The residue that stands out at this site is an arginine on a target loop, which in the starting model pairs with an aspartate from each antibody chain. The target is a bacterial thioredoxin-like fold domain-containing protein, and the binder is an Fv. All structures and binding effects here come from computation, not experiment.

Target: MEIKILGTGCSNCKKLEANTKEAVKELNVDAQIIKVEDIRDIMKYGVMRTPAIVINEKVKMFGKVCTVDEIKKYISDEK

Starting Fv: VH: QVQLVQSGAEMKKPGSSVKVSCKASGGDFDVALFDWVRQAPGQGLEWMGGIDLEYGDAKYAEKFQGRLTITADRATNTAYMELSSLRFEDTAIYYCARTYLLSAGNTASDYWGQGTLVTVSS VL: DIVMTQSPLSLPVTPGEPASISCRSNQSFLGSLPNAELNWYLQRPGQSPQVLIYFAIIRFPGVPDRFSGSGSGTDFTLKISRVEAEDVGVYYCMQDDGDDVTFGPGTKVDIK

The predicted pose of the binder on its target:
Amino acid sequence: MEIKILGTGCSNCKKLEANTKEAVKELNVDAQIIKVEDIRDIMKYGVMRTPAIVINEKVKMFGKVCTVDEIKKYISDEK
Amino acid sequence: QVQLVQSGAEMKKPGSSVKVSCKASGGDFDVALFDWVRQAPGQGLEWMGGIDLEYGDAKYAEKFQGRLTITADRATNTAYMELSSLRFEDTAIYYCARTYLLSAGNTASDYWGQGTLVTVSS
Amino acid sequence: DIVMTQSPLSLPVTPGEPASISCRSNQSFLGSLPNAELNWYLQRPGQSPQVLIYFAIIRFPGVPDRFSGSGSGTDFTLKISRVEAEDVGVYYCMQDDGDDVTFGPGTKVDIK
């Protein structure tokens, strides 16, 4: 499972990454967390706002910092 | 075609409240965010707040905290704003705007409603 | 306190000539990266705003390539390489830092 965090290294991007690491740990899933920080690569996902979370190439949310519980739901929906 | 249709113009007295709706129609959405932006006569754009459609998490500009409530109804693809304790300076055109990710591809989309004039007068 | 400024506030133009609009965040983050995303909007007379540029440099689909954005940090520029009559209106920069959205005061572009 690949989980991508889209964002240019902002404080909210870092918080989303931290919440994502916690969600993966709590669910005990085998997931790679990948940061995408180049604007040209970010825009290819079709988002206009960051931070964003992408799981298995599907954008789950953008423009907010998802909670650990929301991220756990997104991960579970992919299984 | 995606359209944002807002409720009609309102005439209000100071101290009252106004509720404006913004209905999205046309198209399937994977993710949607609503924002409310107002424009007083002859003035610039002012962001008021926004909400995500899925979880209904609202955020507000500090200026409007305590007076503004933003809600959303996923079943009807409609966002609402309610501004209370209206003042003369709240006279403005109120716009909703949506940022979408359409199901039919990863294409950025940004749509604005037609605007809702709210006039506050005695 | 984040304040967005634009220069000039009024910009008379001649069709066919270039135009440039500046946007500046009034923050001093020496040694820090700004935590902001910058968009440019055009509001034509009597219309709702429309996005031209997002992420400071990316043209929105369908926007003519005569529009370009540049800049980083606290200083950003919108350029129109060759102004056309339909470019008349008010141009706003907008900063989105994930928590708050702030518009600049606008730059009114009119034909001379």

Numbering is sequential along each chain. Binder residues carry HC (heavy chain) or LC (light chain), and unprefixed residues, such as that arginine, Arg49, are the target's. Each variant is built on the incumbent, the best design so far.

## Variant 1: HC 54, LC 60

HC p.Glu54Phe replaces a CDR-H2 glutamate that grazes Met61, Lys73 and Tyr74. LC p.Phe60Val shrinks a CDR-L2 ring lying against Met48.

All told, this variant is predicted to bind more weakly, so the starting design stays. HC Phe54 finds no lasting partner, LC Val60 only skims Met48, and HC Ala108 loses its packing there too. Thinner cover over the greasy methionine plausibly contributes.

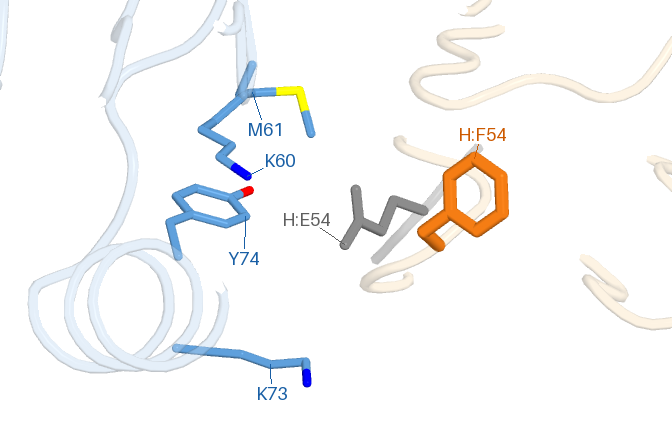
HC p.Glu54Phe near Met61, Lys73 and Tyr74, with the old side chain gray, the new one orange and target residues blue. Here and below, any dashes link polar atoms that lie close in one sampled model; the text counts only contacts that most of the models share.

## Variant 2: HC 55, HC 100

HC p.Tyr55Phe removes the hydroxyl from a CDR-H2 ring resting on Met61, Glu70 and Tyr74. HC p.Tyr100Glu swaps a CDR-H3 residue that just brushes Phe62.

Predicted affinity versus the incumbent is much higher, and both changes carry forward. HC Phe55 lies along helix residues Glu70, Lys73 and Tyr74, while HC Asp52 gains Met61 and HC Leu33 gains Gly63. HC Glu100 remains peripheral. The ring may seat better without a hydroxyl to accommodate, but the credit cannot be split.

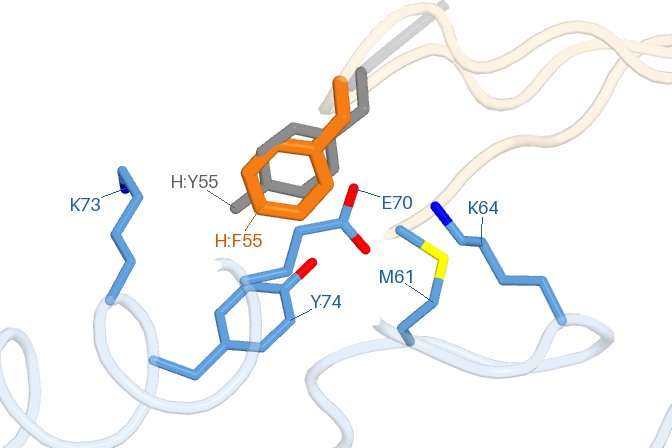
HC p.Tyr55Phe with Met61, Glu70, Lys73 and Tyr74.

## Variant 3: HC 35, LC 58

HC p.Asp35Gly deletes a CDR-H1 salt bridge to Arg49. LC p.Ile58Leu reshapes a CDR-L2 side chain touching Ile39 and Met43.

Judged against the incumbent, the modelled hold is far looser, and neither change is kept. LC Leu58 retains its partners, but HC Gly35 reaches nothing, HC Thr99 leaves Arg49, and the bridge from HC Glu54 to Lys73 goes. Taking a countercharge from the arginine is the likelier cost.

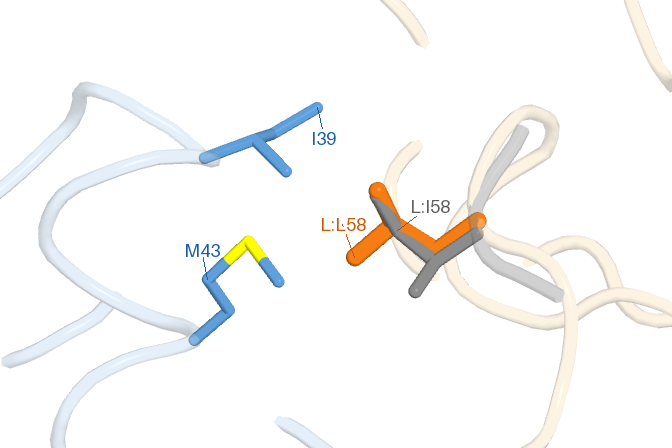
LC p.Ile58Leu beside Ile39 and Met43.

## Variant 4: HC 100, LC 58

HC p.Glu100Lys reverses a charge at the edge of Phe62. LC p.Ile58Gln puts an amide against Ile39 and Met43.

Overall, the variant is expected to bind much more weakly and is dropped. The model cannot place it reliably, so there are no new contacts to read. Glutamine may suit the hydrophobic patch poorly, or lysine may disturb CDR-H3.

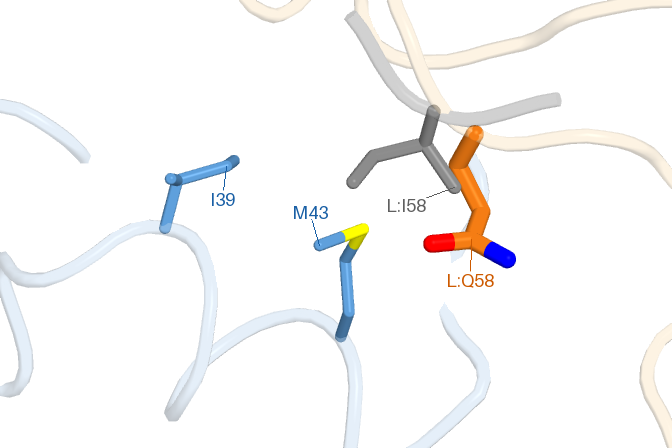
LC p.Ile58Gln with Ile39 and Met43.

## Variant 5: HC 55, LC 58

HC p.Phe55Ile trades the ring on Glu70, Lys73 and Tyr74 for a branched chain. LC p.Ile58Arg brings charge to Ile39 and Met43.

Computed affinity falls far below the incumbent's, and the pair is discarded. No dependable binding geometry emerges. Losing a flat aromatic face and charging a nonpolar contact could each be responsible.

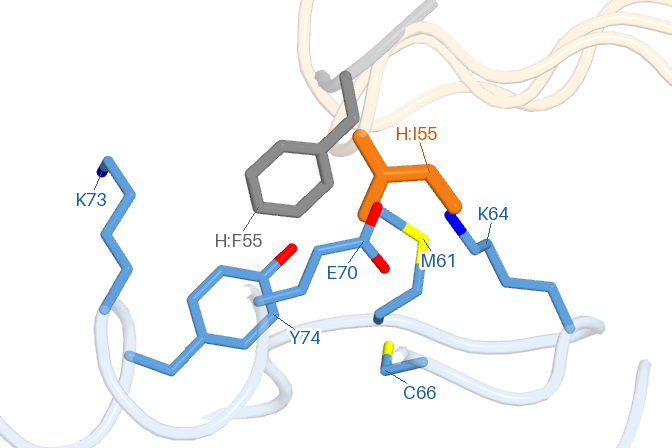
HC p.Phe55Ile, overlaid on the earlier design's pose, near Glu70, Lys73 and Tyr74.

## Variant 6: HC 30, HC 57

HC p.Asp30Glu lengthens an acid with only glancing contact to Lys58. HC p.Asp57Asn neutralizes a CDR-H2 acid that bridges to Lys64 but also sits near the like-charged Glu70.

Against the incumbent, the predicted grip is looser, so both are left behind. HC Asn57 hydrogen-bonds to Glu70 but gives up the Lys64 bridge, HC Glu30 has no stable partner, and HC Glu54 loses Lys73. The salt bridge may be worth more than relief from the repulsion.

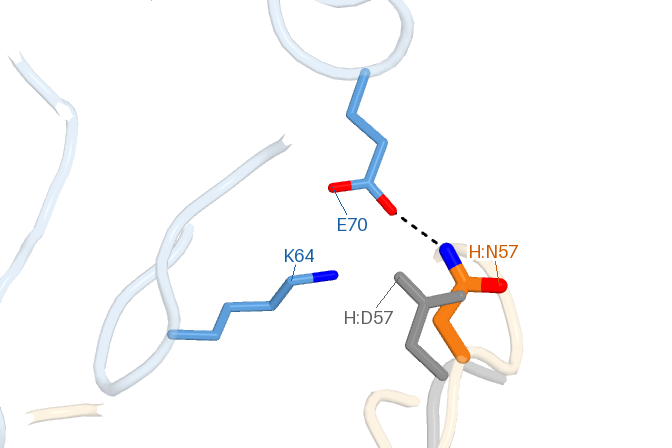
HC p.Asp57Asn with Lys64 and Glu70.

## Variant 7: HC 30, HC 33

HC p.Asp30Glu returns at the fringe near Lys58. With it comes HC p.Leu33Asp, at a CDR-H1 leucine nestled against Arg49, Phe62 and Gly63.

All told, predicted binding is much weaker, and the incumbent stands. The complex has no trustworthy arrangement. An acid near Arg49 sounds attractive, but the arginine already has carboxylate partners, and burying another against Phe62 is probably costly.

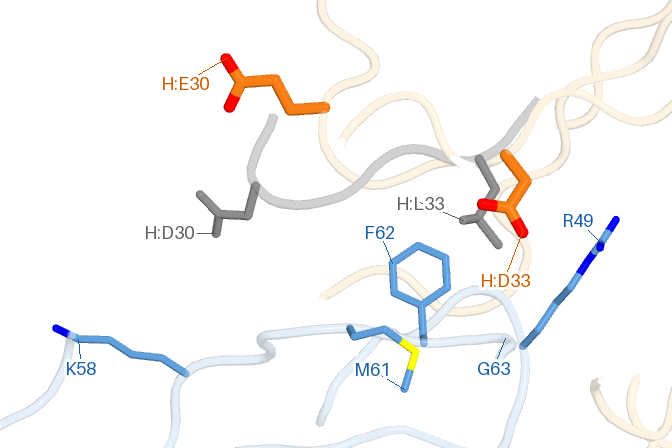
HC p.Leu33Asp and HC p.Asp30Glu with Arg49, Lys58, Phe62 and Gly63.

## Variant 8: HC 52, LC 97

HC p.Asp52Arg flips a CDR-H2 charge that touches Met61 and pairs with Lys64. LC p.Asp97Gly alters a CDR-L3 residue whose backbone hydrogen-bonds to Asn12.

Expected affinity is far lower than the incumbent's, and neither change survives. The model settles on no clear placement. A bulky cation facing Lys64 is the natural suspect, since it would turn attraction into repulsion.

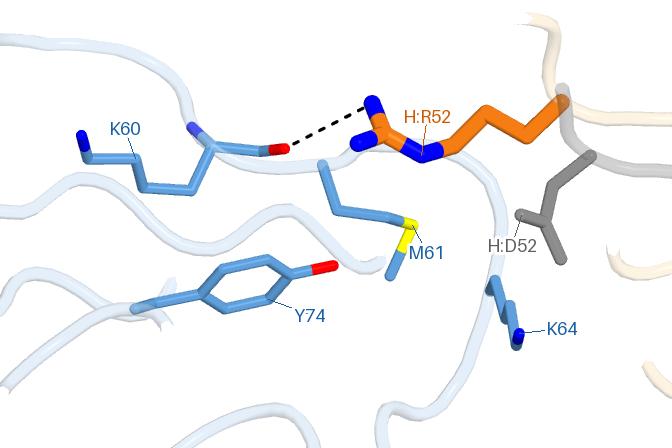
HC p.Asp52Arg near Met61 and Lys64.

## Variant 9: HC 55, HC 109

HC p.Phe55Tyr restores the hydroxyl to the ring on Glu70, Lys73 and Tyr74. HC p.Ser109Asp adds charge to a CDR-H3 position just within reach of Met48.

Next to the incumbent, the computed hold is far looser, so it is set aside. Its docking is too uncertain to interpret. Tyrosine is compatible with the starting complex, so the hydroxyl alone seems an incomplete explanation, and an acid beside Met48 may add to the damage.

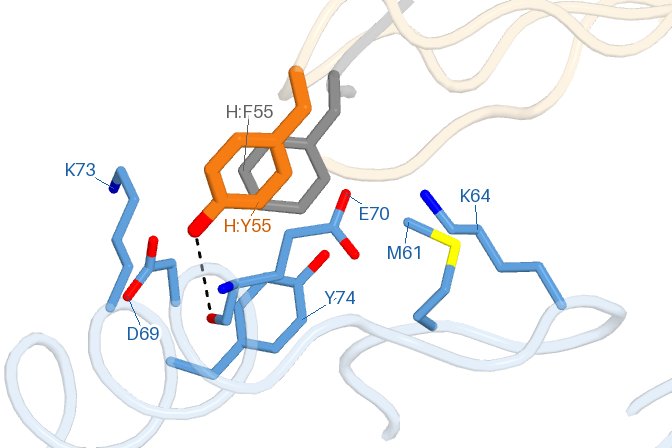
HC p.Phe55Tyr with Glu70, Lys73 and Tyr74.

## Variant 10: LC 34, LC 58

LC p.Pro34Gly loosens a CDR-L1 position that skims Thr8, Gly9 and Cys10. LC p.Ile58Val trims the side chain on Ile39 and Met43.

On balance, the variant is predicted to bind no differently, and the incumbent remains. LC Gly34 still brushes Thr8, and LC Val58 keeps Met43 while releasing Ile39. HC Glu54 again loses Lys73, which suggests that bridge is dispensable. A smaller hydrophobe apparently suffices at LC 58.

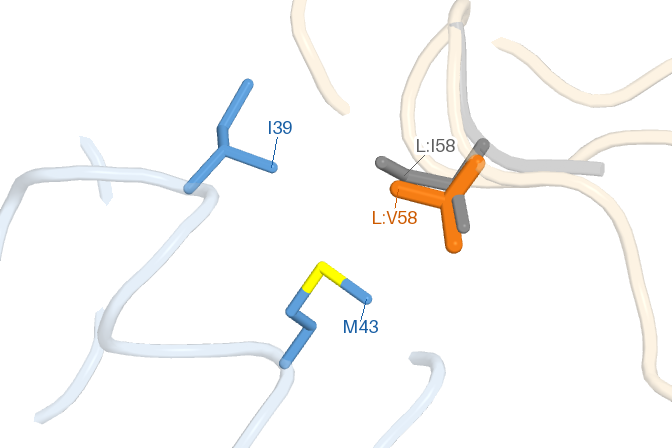
LC p.Ile58Val beside Ile39 and Met43.

## Variant 11: HC 101, LC 54

HC p.Leu101Ala shortens a CDR-H3 leucine lying on Gly46 and Val59. LC p.Tyr54Asp replaces a framework ring against Met48.

Modelled affinity is much lower than the incumbent's, and both changes are rejected. HC Ala101 touches Phe62 instead of the leucine's partners. LC Asp54 still meets Met48, but a carboxylate is probably a poor substitute for an aromatic surface there. Either change could drive the loss.

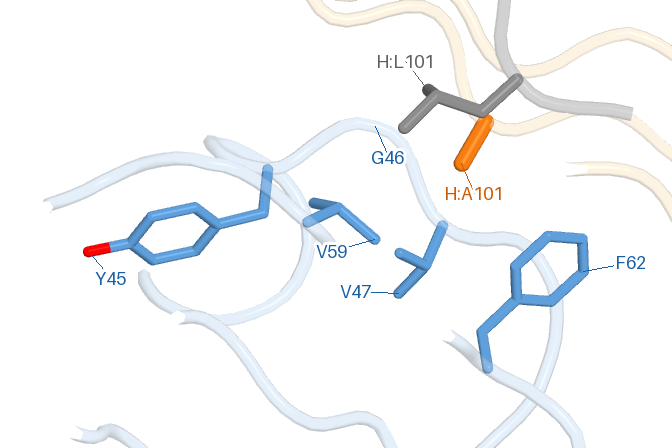
HC p.Leu101Ala among Gly46, Val59 and Phe62.

## Variant 12: LC 33, LC 36

Both changes are in CDR-L1. LC p.Leu33Asp replaces a leucine with no consistent partner, and LC p.Ala36Leu enlarges an alanine touching Ile39.

Judged against the incumbent, the predicted hold is firmer, and this variant takes over. LC Asp33 now meets Thr8 and Ile39, while LC Leu36 spans Thr8, Ile39 and Thr50. The pair seems to fill spare room and remove an idle hydrophobe, though neither change is tested alone.

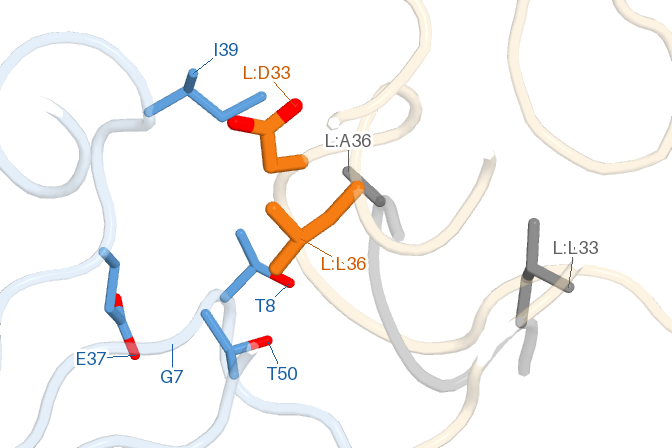
LC p.Ala36Leu and LC p.Leu33Asp with Thr8, Ile39 and Thr50.

## Variant 13: HC 100, LC 36

HC p.Glu100Gln neutralizes the acid bordering Phe62. LC p.Leu36Val shortens the side chain on Thr8, Ile39 and Thr50.

All told, predicted binding is about the same, so the incumbent is retained. HC Gln100 is just as marginal, and LC Val36 keeps Thr8 and Ile39 but not Thr50. Neither the negative charge nor that extra reach looks essential.

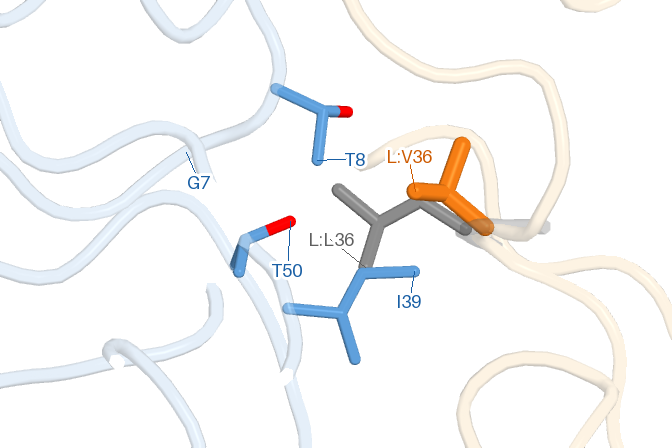
LC p.Leu36Val with Thr8, Ile39 and Thr50.

## Variant 14: HC 57, LC 36

HC p.Asp57Gln removes the charge that pairs with Lys64 near Glu70. LC p.Leu36Gln makes the contact with Thr8, Ile39 and Thr50 polar.

Computed affinity versus the incumbent is far lower, and the variant goes no further. HC Gln57 merely grazes Lys64, and LC Gln36 keeps only a faint touch on Thr8. A salt bridge and nonpolar packing disappear together, and both probably matter.

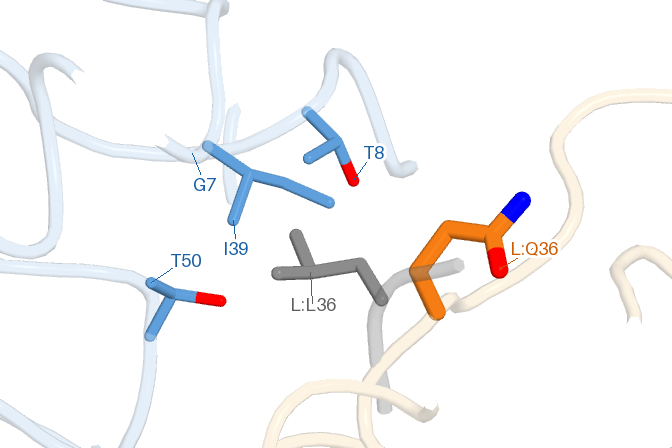
LC p.Leu36Gln near Thr8, Ile39 and Thr50.

## Variant 15: HC 31, HC 55

HC p.Val31Ala trims a CDR-H1 valine on strand residues Val59, Met61 and Phe62. HC p.Phe55Arg replaces the ring on Glu70, Lys73 and Tyr74.

Compared with the incumbent, the expected grip is much looser, so neither is adopted. HC Ala31 hardly reaches Phe62. HC Arg55 bridges to Glu70, but sits near the positive Lys64 and abandons Lys73 and Tyr74. The new ion pair apparently cannot repay the lost packing.

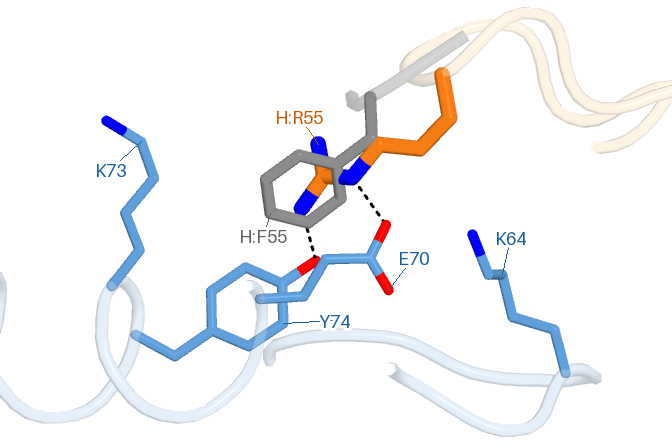
HC p.Phe55Arg with Lys64, Glu70, Lys73 and Tyr74.

## Variant 16: HC 55, LC 32

HC p.Phe55Leu tries an aliphatic chain against Glu70, Lys73 and Tyr74. LC p.Ser32Gly alters a CDR-L1 serine that hydrogen-bonds to the Thr8 backbone through both its main chain and its hydroxyl.

Overall, the variant is modelled to bind much more weakly and is dropped. HC Leu55 keeps only Glu70, and LC Gly32 lets go of the target. Leucine seems unable to cover the helix as a ring does, though the lost hydrogen bonds could matter as much.

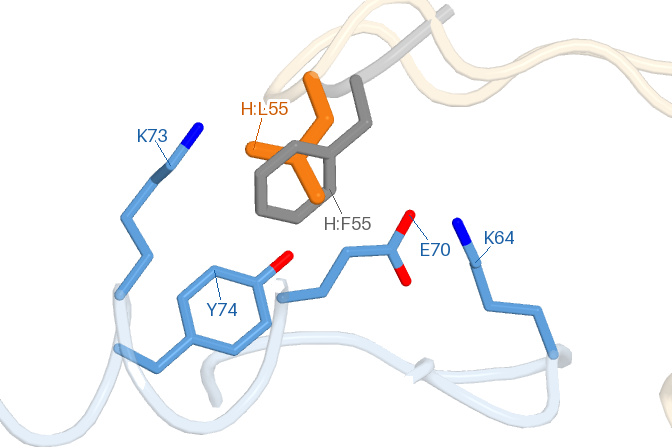
HC p.Phe55Leu with Glu70, Lys73 and Tyr74.

## Variant 17: LC 31, LC 97

LC p.Gly31Arg adds a long side chain where CDR-L1 skims Thr8 and Gly9. LC p.Asp97Gly revisits the backbone hydrogen bond to Asn12.

Predicted affinity is similar to the incumbent's, and nothing is carried forward. LC Arg31 finds no regular partner, and LC Gly97 only brushes Asn12. That this glycine is tolerated here points toward HC p.Asp52Arg as the main problem in variant 8.

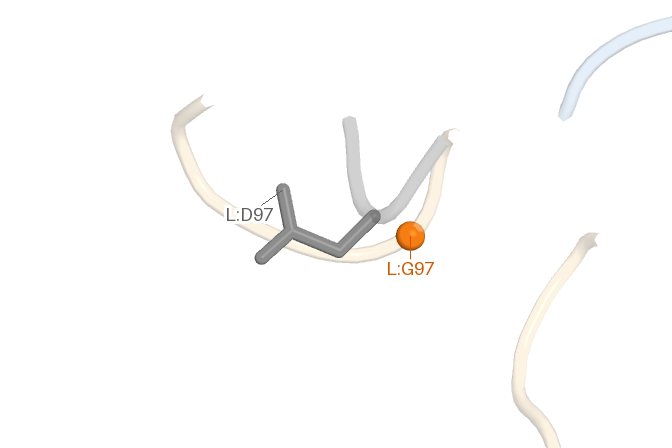
LC p.Asp97Gly, with no target residue close enough to be drawn.

## What the target wants

The best design is variant 12, which carries HC p.Tyr55Phe, HC p.Tyr100Glu, LC p.Leu33Asp and LC p.Ala36Leu. It is predicted to bind far more strongly than the start, with a confidently modelled interface.

Final Fv: VH: QVQLVQSGAEMKKPGSSVKVSCKASGGDFDVALFDWVRQAPGQGLEWMGGIDLEFGDAKYAEKFQGRLTITADRATNTAYMELSSLRFEDTAIYYCARTELLSAGNTASDYWGQGTLVTVSS VL: DIVMTQSPLSLPVTPGEPASISCRSNQSFLGSDPNLELNWYLQRPGQSPQVLIYFAIIRFPGVPDRFSGSGSGTDFTLKISRVEAEDVGVYYCMQDDGDDVTFGPGTKVDIK

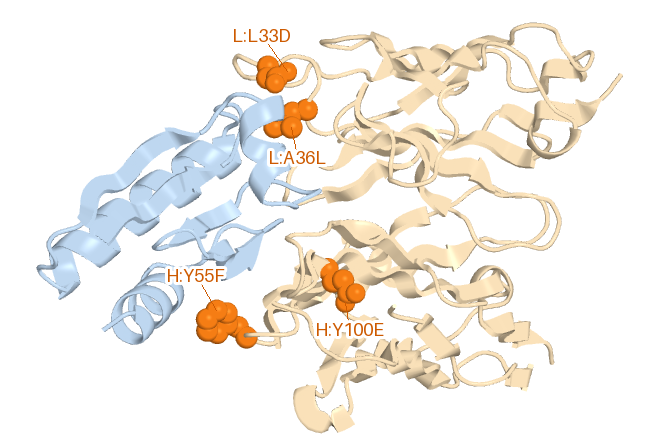
The final complex, target pale blue and binder pale orange, with side chains that differ from the start as orange spheres.

Because changes come in pairs, preferences at single positions are inferences. The predictions favor acids facing the target's central cations: HC Asp35 and LC Asp96 for Arg49, and HC Asp52 and HC Asp57 for Lys64.

Around those, they favor nonpolar packing. Phenylalanine at HC 55 suits the helix bearing Tyr74, while HC Val31, HC Leu33 and HC Leu101 cover the strand from Val59 to Phe62. Met48 takes the rings of LC Tyr54, LC Phe55 and LC Phe60. Near Ile39, leucine or valine works at LC 36, and isoleucine or valine at LC 58. LC Ser32 anchors the Thr8 backbone, whereas LC 31, LC 34 and LC 97 look forgiving, and HC 100 accepts glutamate or glutamine.

The predictions argue against neutralizing or reversing the paired acids, giving up the ring at HC 55, and putting polar or charged groups in place of the hydrophobes on Phe62, Met48, Ile39 and Met43.